# Editing a nanobody against a Bacteroidota acyl carrier protein

The target is an acyl carrier protein from Bacteroidota: MEMQDFIEKFAFQLEDQNIEINAETNYVQSEFWDSLTAMVVKVMIEDEYGFDIPIDKLNGFISIESLFNYIEENKK

The starting nanobody, numbered sequentially along the chain: QVQLVESGGGLVQAGGSLRLSCAASGRTSDIYLMGWFRQAPGKEREFVAAITGSTGKTYYADSVKGRFTISRDNAKNTVYLQMNSLKPEDTAVYYCAAYVRSYVGGRYVVYHYWGQGTQVTVSS

In silico complex, binder last:
């Protein structure tokens, strides 16, 4: 449930709202991933979860799920 | 619907300072976030700094923290990047960008806008 909420908030940041994403999506390797999109996702994460993730770290995950799990483990 | 115009780039010696400006016009009330990005020759465009439209919260890449300051003048719809302690590796074309999130007809619509870029060259 929280994972699905994160996926929905992530998807909302994308200019192309027809792109389908899920927990397993390798967003870093996707055509939609660029420096502006990364910035906007970073801002969303801080606003929604209170977690300041460096852009370099955000660019290092293999899936949306791995990003979500990292946030959950570190936002304490 | 949003136009972004950068200014303030130039040539500066290492250790020096520059101030970039990004003037926004059009439907600026829907700007959720504005930011600065840069692209050095042979590299991908990278995030530098951002500021949120409603709260004025600021964000920085690790490589520029403590040296660069982003700020906003709401009356002028202008965002600034104060760049201090410049290094040769800061040499790049700097782009202003805006993330616009509009609520129109009962739904959100998202747009990304980019400026033309302004060259910053830091000589050693």
């Amino acid at each position: 449930m929280e994972m699905q909420d994160f996926i929905e908030k992530f998807a909302f940041q994308l200019e192309d709202q027809n792109i389908e994403i899920n927990a397993e999506t390798n967003y870093v390797q996707s055509e939609f991933w660029d420096s502006l999109t990364a910035m906007v996702v970073k801002v969303m994460i801080e606003d929604e979860y209170g977690f300041d993730i460096p852009i370099d770290k955000l660019n290092g995950f293999i899936s949306i799920e791995s990003l979500f799990n990292y946030i959950e483990e570190n936002k304490k | 619907q949003v136009q972004l115009v950068e200014s303030g780039g130039g040539l500066v010696q290492a250790g020096g300072s520059l101030r970039l400006s990004c003037a926004a016009s059009g439907r600026t009330s829907d700007i959720y976030l504005m930011g600065w990005f840069r692209q050095a020759p042979g590299k991908e465009r990278e995030f530098v700094a951002a500021i949120t439209g409603s709260t004025g919260k600021t964000y920085y890449a690790d490589s520029v923290k403590g040296r660069f300051t982003i700020s906003r003048d709401n009356a002028k719809n202008t965002v600034y990047l104060q760049m201090n302690s410049l290094k040769p590796e800061d040499t790049a074309v700097y782009y202003c960008a805006a993330y616009v999130r509009s609520y129109v007809g009962g739904r959100y619509v998202v747009y990304h806008y980019w400026g033309q870029g302004t060259q910053v060259t830091v000589s050693s």

All structures and binding effects here are computed, not measured, and may be mistaken.

## Step 1: I31P+Y108H

The binder's I31, in CDR1, has no stable contact with the target, while Y108, in CDR3, rests against target F12. For the I31P+Y108H variant, the predicted strength of binding grows, and it becomes the incumbent, the design that later edits build on.

P31 also lacks a partner, H108 grazes target Q17, and binder Y59 gains a hydrogen bond to target E46. Proline may stiffen CDR1, but neither edit can be credited alone.

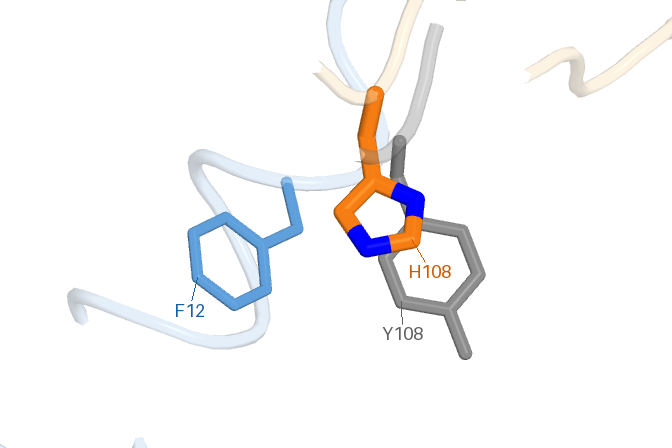
Y108H beside target F12, with the old side chain in gray, the new one in orange and the target in blue. Throughout, dashed lines are the polar contacts of just the one model drawn; the text goes by what most predictions agree on, which may be fewer bonds.

## Step 2: T55R

T55 sits in CDR2 and makes no lasting target contact. T55R versus the incumbent: stronger in the prediction, so the edit is kept.

R55 finds no consistent partner in this model either, though binder Y32 now reaches target V40. Positive charge might suit this acidic target, but the contacts offer no direct explanation.

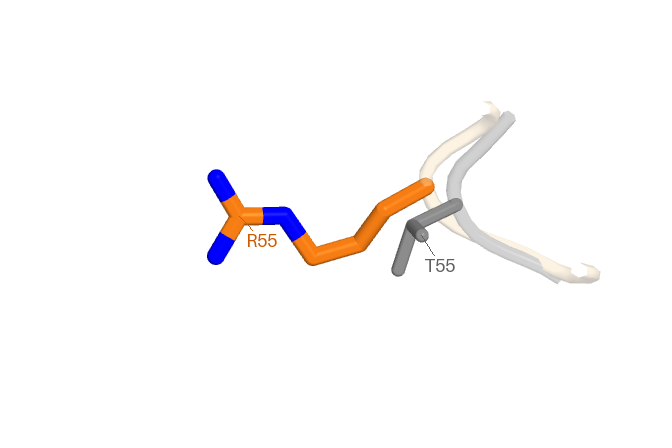
T55R, with no target residue near enough to draw.

## Step 3: L33P+V110Y

CDR1's L33 brushes target L36, M39 and V43, and CDR3's V110 lies against target L14 and E15. Computed against the incumbent, L33P+V110Y is strongly negative for binding and is dropped.

The binder can no longer be placed reliably on the target. Proline could distort CDR1, or tyrosine could crowd the target loop.

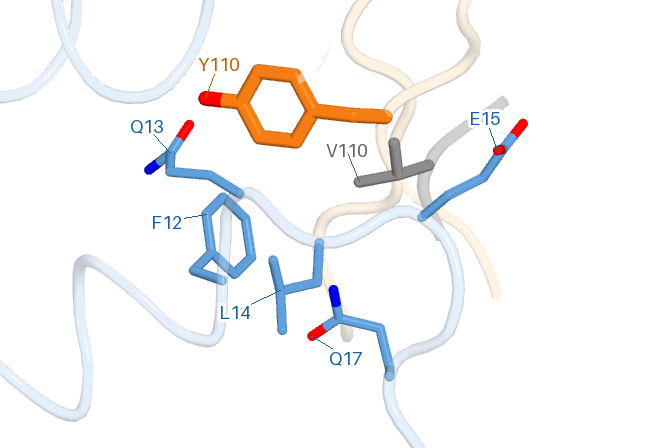
V110Y with target residues F12 to E15 and Q17.

## Step 4: T52P

In CDR2, T52 leans on target V43. The T52P form is predicted to grip the target about as tightly, so the incumbent stays.

Proline only skims V43, while binder K57 gains a salt bridge to target D52. The two changes may offset each other.

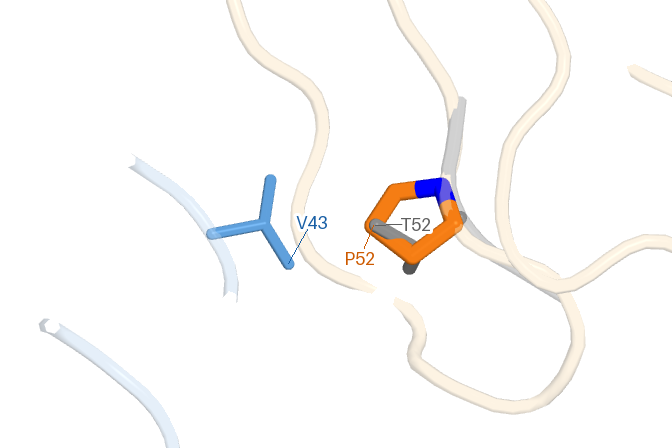
T52P next to target V43.

## Step 5: Y99H+Y111R

Both positions lie in CDR3. Y99 packs against target Q13 and V40 and hydrogen-bonds to Q13's side chain and backbone, while Y111 just reaches target E15. Following Y99H+Y111R, the target is expected to be bound better than by the incumbent, and both edits carry forward.

H99 keeps the packing without the hydrogen bonds, and R111 still only grazes E15. Binder V110 and H112 gain contacts with target Q13 and T37, respectively. The smaller ring may let the loop settle closer, or arginine may complement the acidic E15.

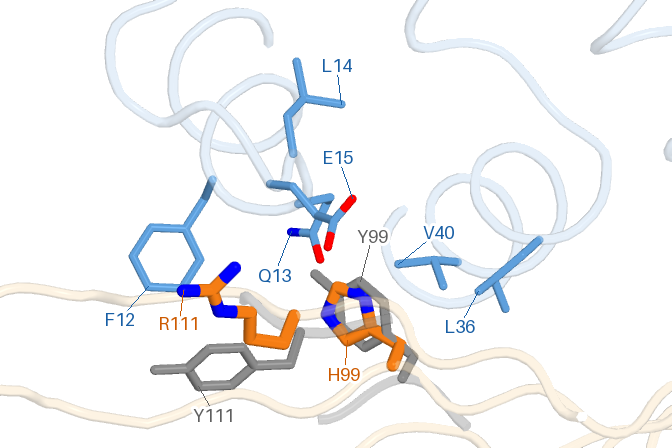
Y99H+Y111R near target Q13, E15, L36 and V40.

## Step 6: H99L

The binder's new H99 sits against target Q13 and V40. For the H99L variant, modelled binding strength shrinks sharply, so histidine stays.

Leucine holds V40 but loses Q13, and contacts elsewhere with target Q13, T37 and M39 vanish too. This site seems to prefer a flat ring with a polar group, which both tyrosine and histidine offer.

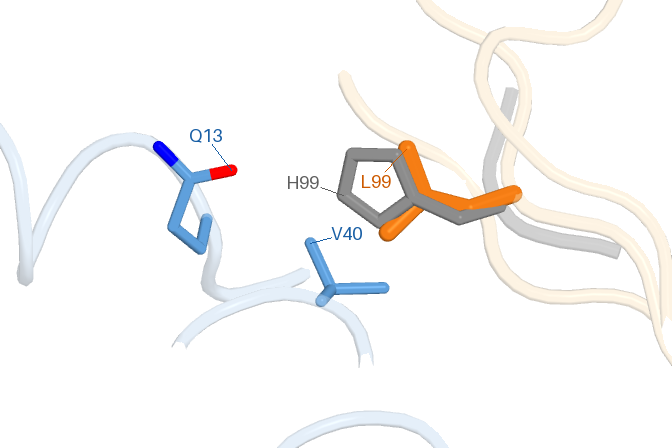
H99L with target Q13 and V40.

## Step 7: R55T

In the incumbent's current model, CDR2's R55 forms a salt bridge with target D47, and this edit restores the original threonine. R55T versus the incumbent: roughly equivalent in predicted binding, so R55 remains.

T55 has no stable partner, suggesting that the bridge is worth little here, as is common for charge pairs exposed to water. The contacts do not explain why arginine helped earlier.

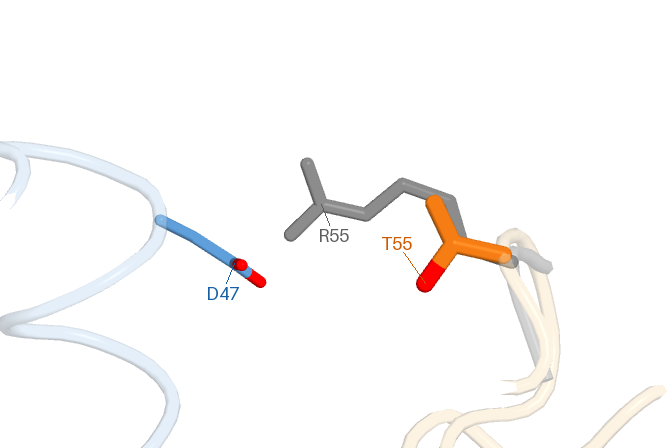
R55T beside target D47.

## Step 8: L33M+H112N

Binder L33 now rests on target V43. CDR3's H112 makes a backbone hydrogen bond to target E15 and lies against E15, L36 and T37. Computed against the incumbent, L33M+H112N is essentially flat for binding and is not adopted.

M33 adds target M39 and V40, while binder Y32 loses V40. N112 gives up T37 but retains the backbone bond, which needs no particular side chain. Gains and losses may cancel.

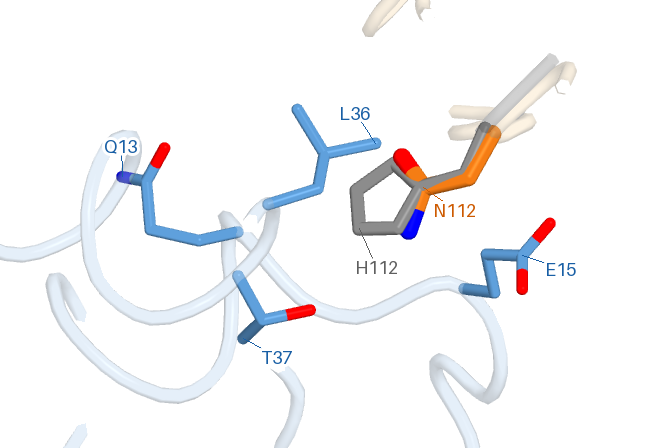
H112N among target Q13, E15, L36 and T37.

## Step 9: V110T

Binder V110 nestles against Q13, L14 and E15, where a target helix turns into a loop. The V110T form is predicted to grip the target less tightly and is set aside.

Threonine trades that packing for a hydrogen bond to the backbone of target F12, while binder H108 loses its own bond to that backbone. Valine and threonine are similar in size, so the added polarity is the likely problem.

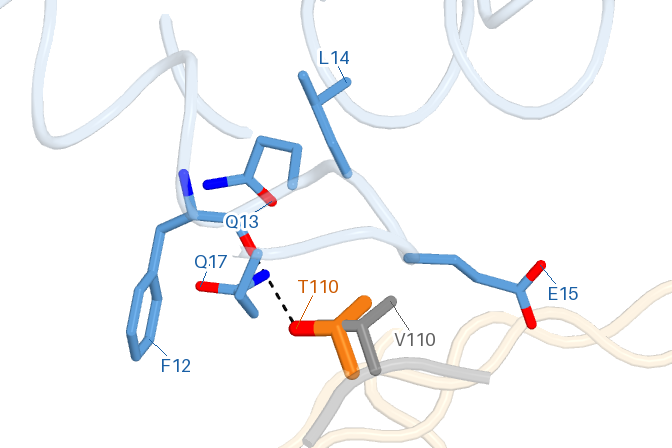
V110T alongside target F12 to E15 and Q17.

## Step 10: H112F

Binder H112 spans E15 in the target loop and L36 and T37 on a helix. Following H112F, the target is expected to be bound far worse than by the incumbent, which stands.

Phenylalanine keeps the same partners and backbone bond, but other CDR3 contacts shift. H108 lets go of target F12's backbone and Q17, and H99 swaps packing on target Q13 for a bond to its backbone. The larger, nonpolar ring may push the loop out of position.

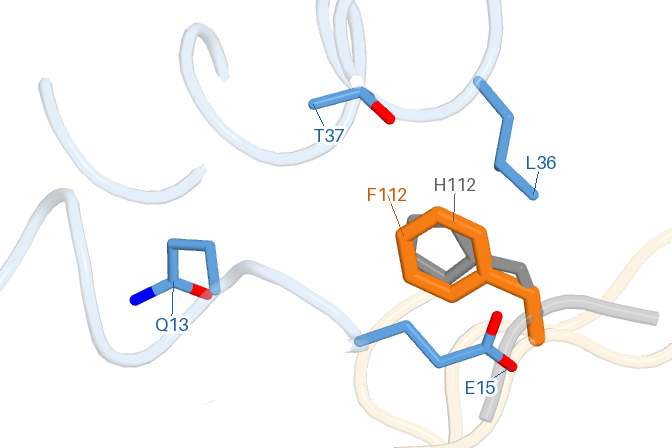
H112F with target Q13, E15, L36 and T37.

## Step 11: Y59T

CDR2's Y59 lies across target M39, K42 and V43 and hydrogen-bonds to E46. For the Y59T variant, predicted binding strength shrinks, and tyrosine is retained.

Threonine reaches only K42. Binder F47 and A50 gain contacts, but Y32 loses its packing and K57 its salt bridge to target E46. A short side chain probably cannot cover this stretch of helix.

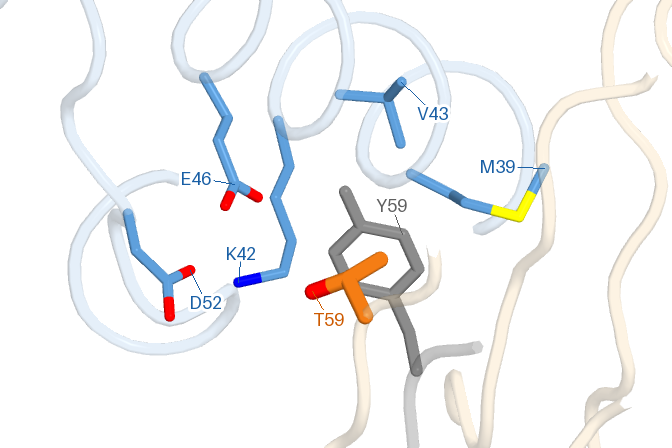
Y59T facing target M39, K42, V43, E46 and D52.

## Step 12: T52W+H112F

Binder T52 now only brushes target V43, while H112 holds target E15, L36 and T37. T52W+H112F versus the incumbent: far weaker in the prediction, so neither edit is kept.

W52 packs against V43 and hydrogen-bonds to target D47, and F112 keeps histidine's partners. However, binder Y32, F37 and Y59 each lose a helix contact. H112F, already costly alone, is the likelier cause.

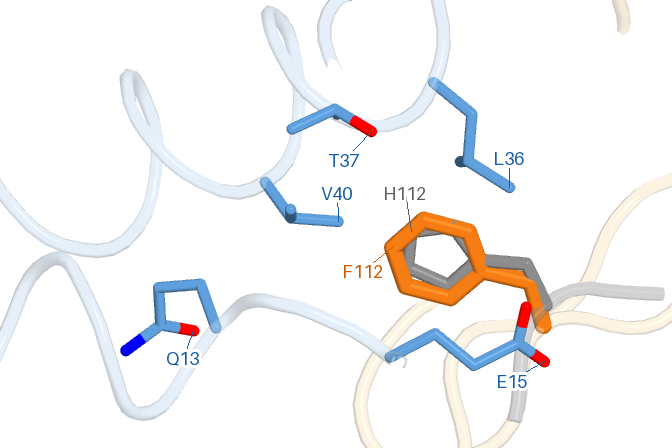
H112F amid target Q13, E15, L36, T37 and V40.

## Step 13: Y32W

CDR1's Y32 covers target V40 and V43 and hydrogen-bonds to D47. Computed against the incumbent, Y32W is positive for binding, and this variant takes over.

Tryptophan keeps both valines and gives up the hydrogen bond. Its broader ring probably buries this hydrophobic patch more fully, outweighing the lost polar contact.

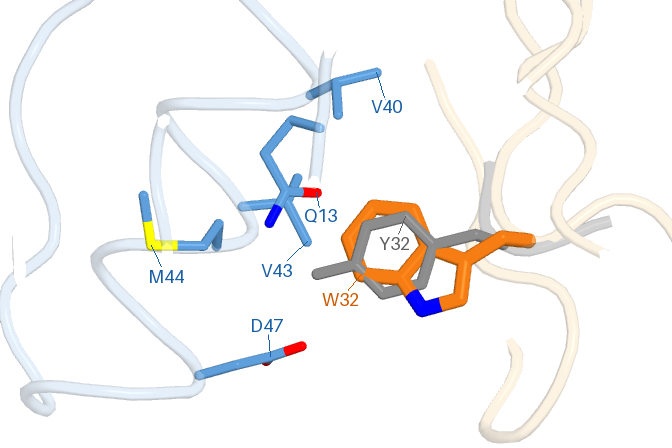
Y32W with target Q13, V40, V43, M44 and D47.

## Step 14: Y59F+Y103F

Each edit removes a hydroxyl. Binder Y59 lies along the helix and bonds to target E46, while CDR3's Y103 grazes target F12. The Y59F+Y103F form is modelled to grip the target less tightly and is discarded.

F59 preserves the packing but cannot make the hydrogen bond, and F103 has no stable contact. The lost bond is a plausible cause, though the pair does not isolate it.

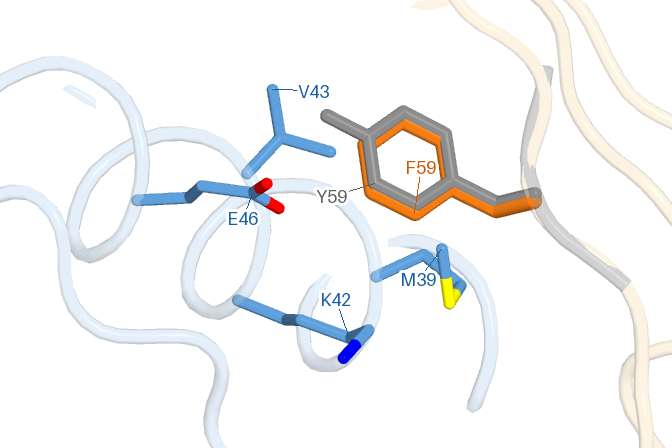
Y59F against target M39, K42, V43 and E46.

## Step 15: A98G+R111F

In CDR3, A98 lightly touches target L36, as R111 does target E15. Following A98G+R111F, the target is expected to be bound far worse, so the incumbent holds.

Both light contacts persist, leaving the drop unexplained. Glycine may loosen the loop, or removing a positive charge near E15 may weaken attraction.

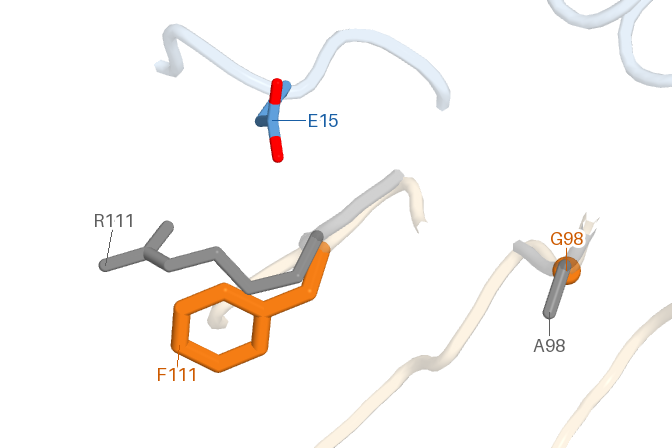
A98G+R111F with target E15.

## Step 16: H108L+V110P

Binder H108 bonds to target F12's backbone and rests on F12 and Q17, while V110 meets target Q13, L14 and E15. For the H108L+V110P variant, predicted binding strength persists at about the same level, and the incumbent is unchanged.

L108 keeps only the F12 packing, and P110 now lies against F12, Q13 and Q17. New packing by binder L33 on target M39 and V40, and by binder R101 on F12, may compensate for the lost bond.

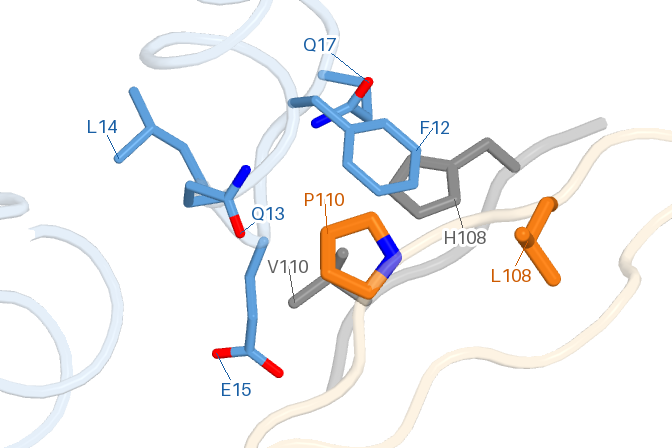
H108L+V110P beside target F12 to E15 and Q17.

## The final design: I31P+Y32W+T55R+Y99H+Y108H+Y111R

The best design has a confidently modelled interface and is predicted to bind far better than the start: QVQLVESGGGLVQAGGSLRLSCAASGRTSDPWLMGWFRQAPGKEREFVAAITGSRGKTYYADSVKGRFTISRDNAKNTVYLQMNSLKPEDTAVYYCAAHVRSYVGGRHVVRHYWGQGTQVTVSS

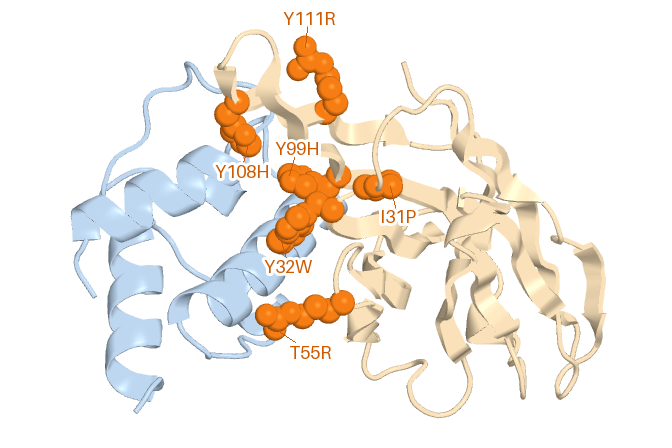
The final complex, with the target in pale blue, the binder in pale orange and the changed side chains as orange spheres.

## What this target wants

The predictions favor hydrophobic cover for the target helix running from S35 to D47. Binder F37, F47, A97 and W114, none of them varied, gather around target L36 and M39. Further along, tryptophan at binder position 32 suits target V40 and V43. Tyrosine at 59 supplies both a ring for packing and a hydroxyl for target E46, which also pairs with binder K57.

Around target F12 to Q17, the predictions favor compact CDR3 side chains: histidine at 99 and 112, and a small nonpolar residue such as valine at 110. Binder H108 and R101 add hydrogen bonds there. Within paired edits, asparagine at 112 is tolerated, as is leucine at 108 with proline at 110.

They argue against leucine at 99, phenylalanine at 112 and threonine at 59 or 110, and against the pairs L33P+V110Y, Y59F+Y103F and A98G+R111F. On this target, a new hydrogen bond appears to be a poor trade when it costs neighboring packing.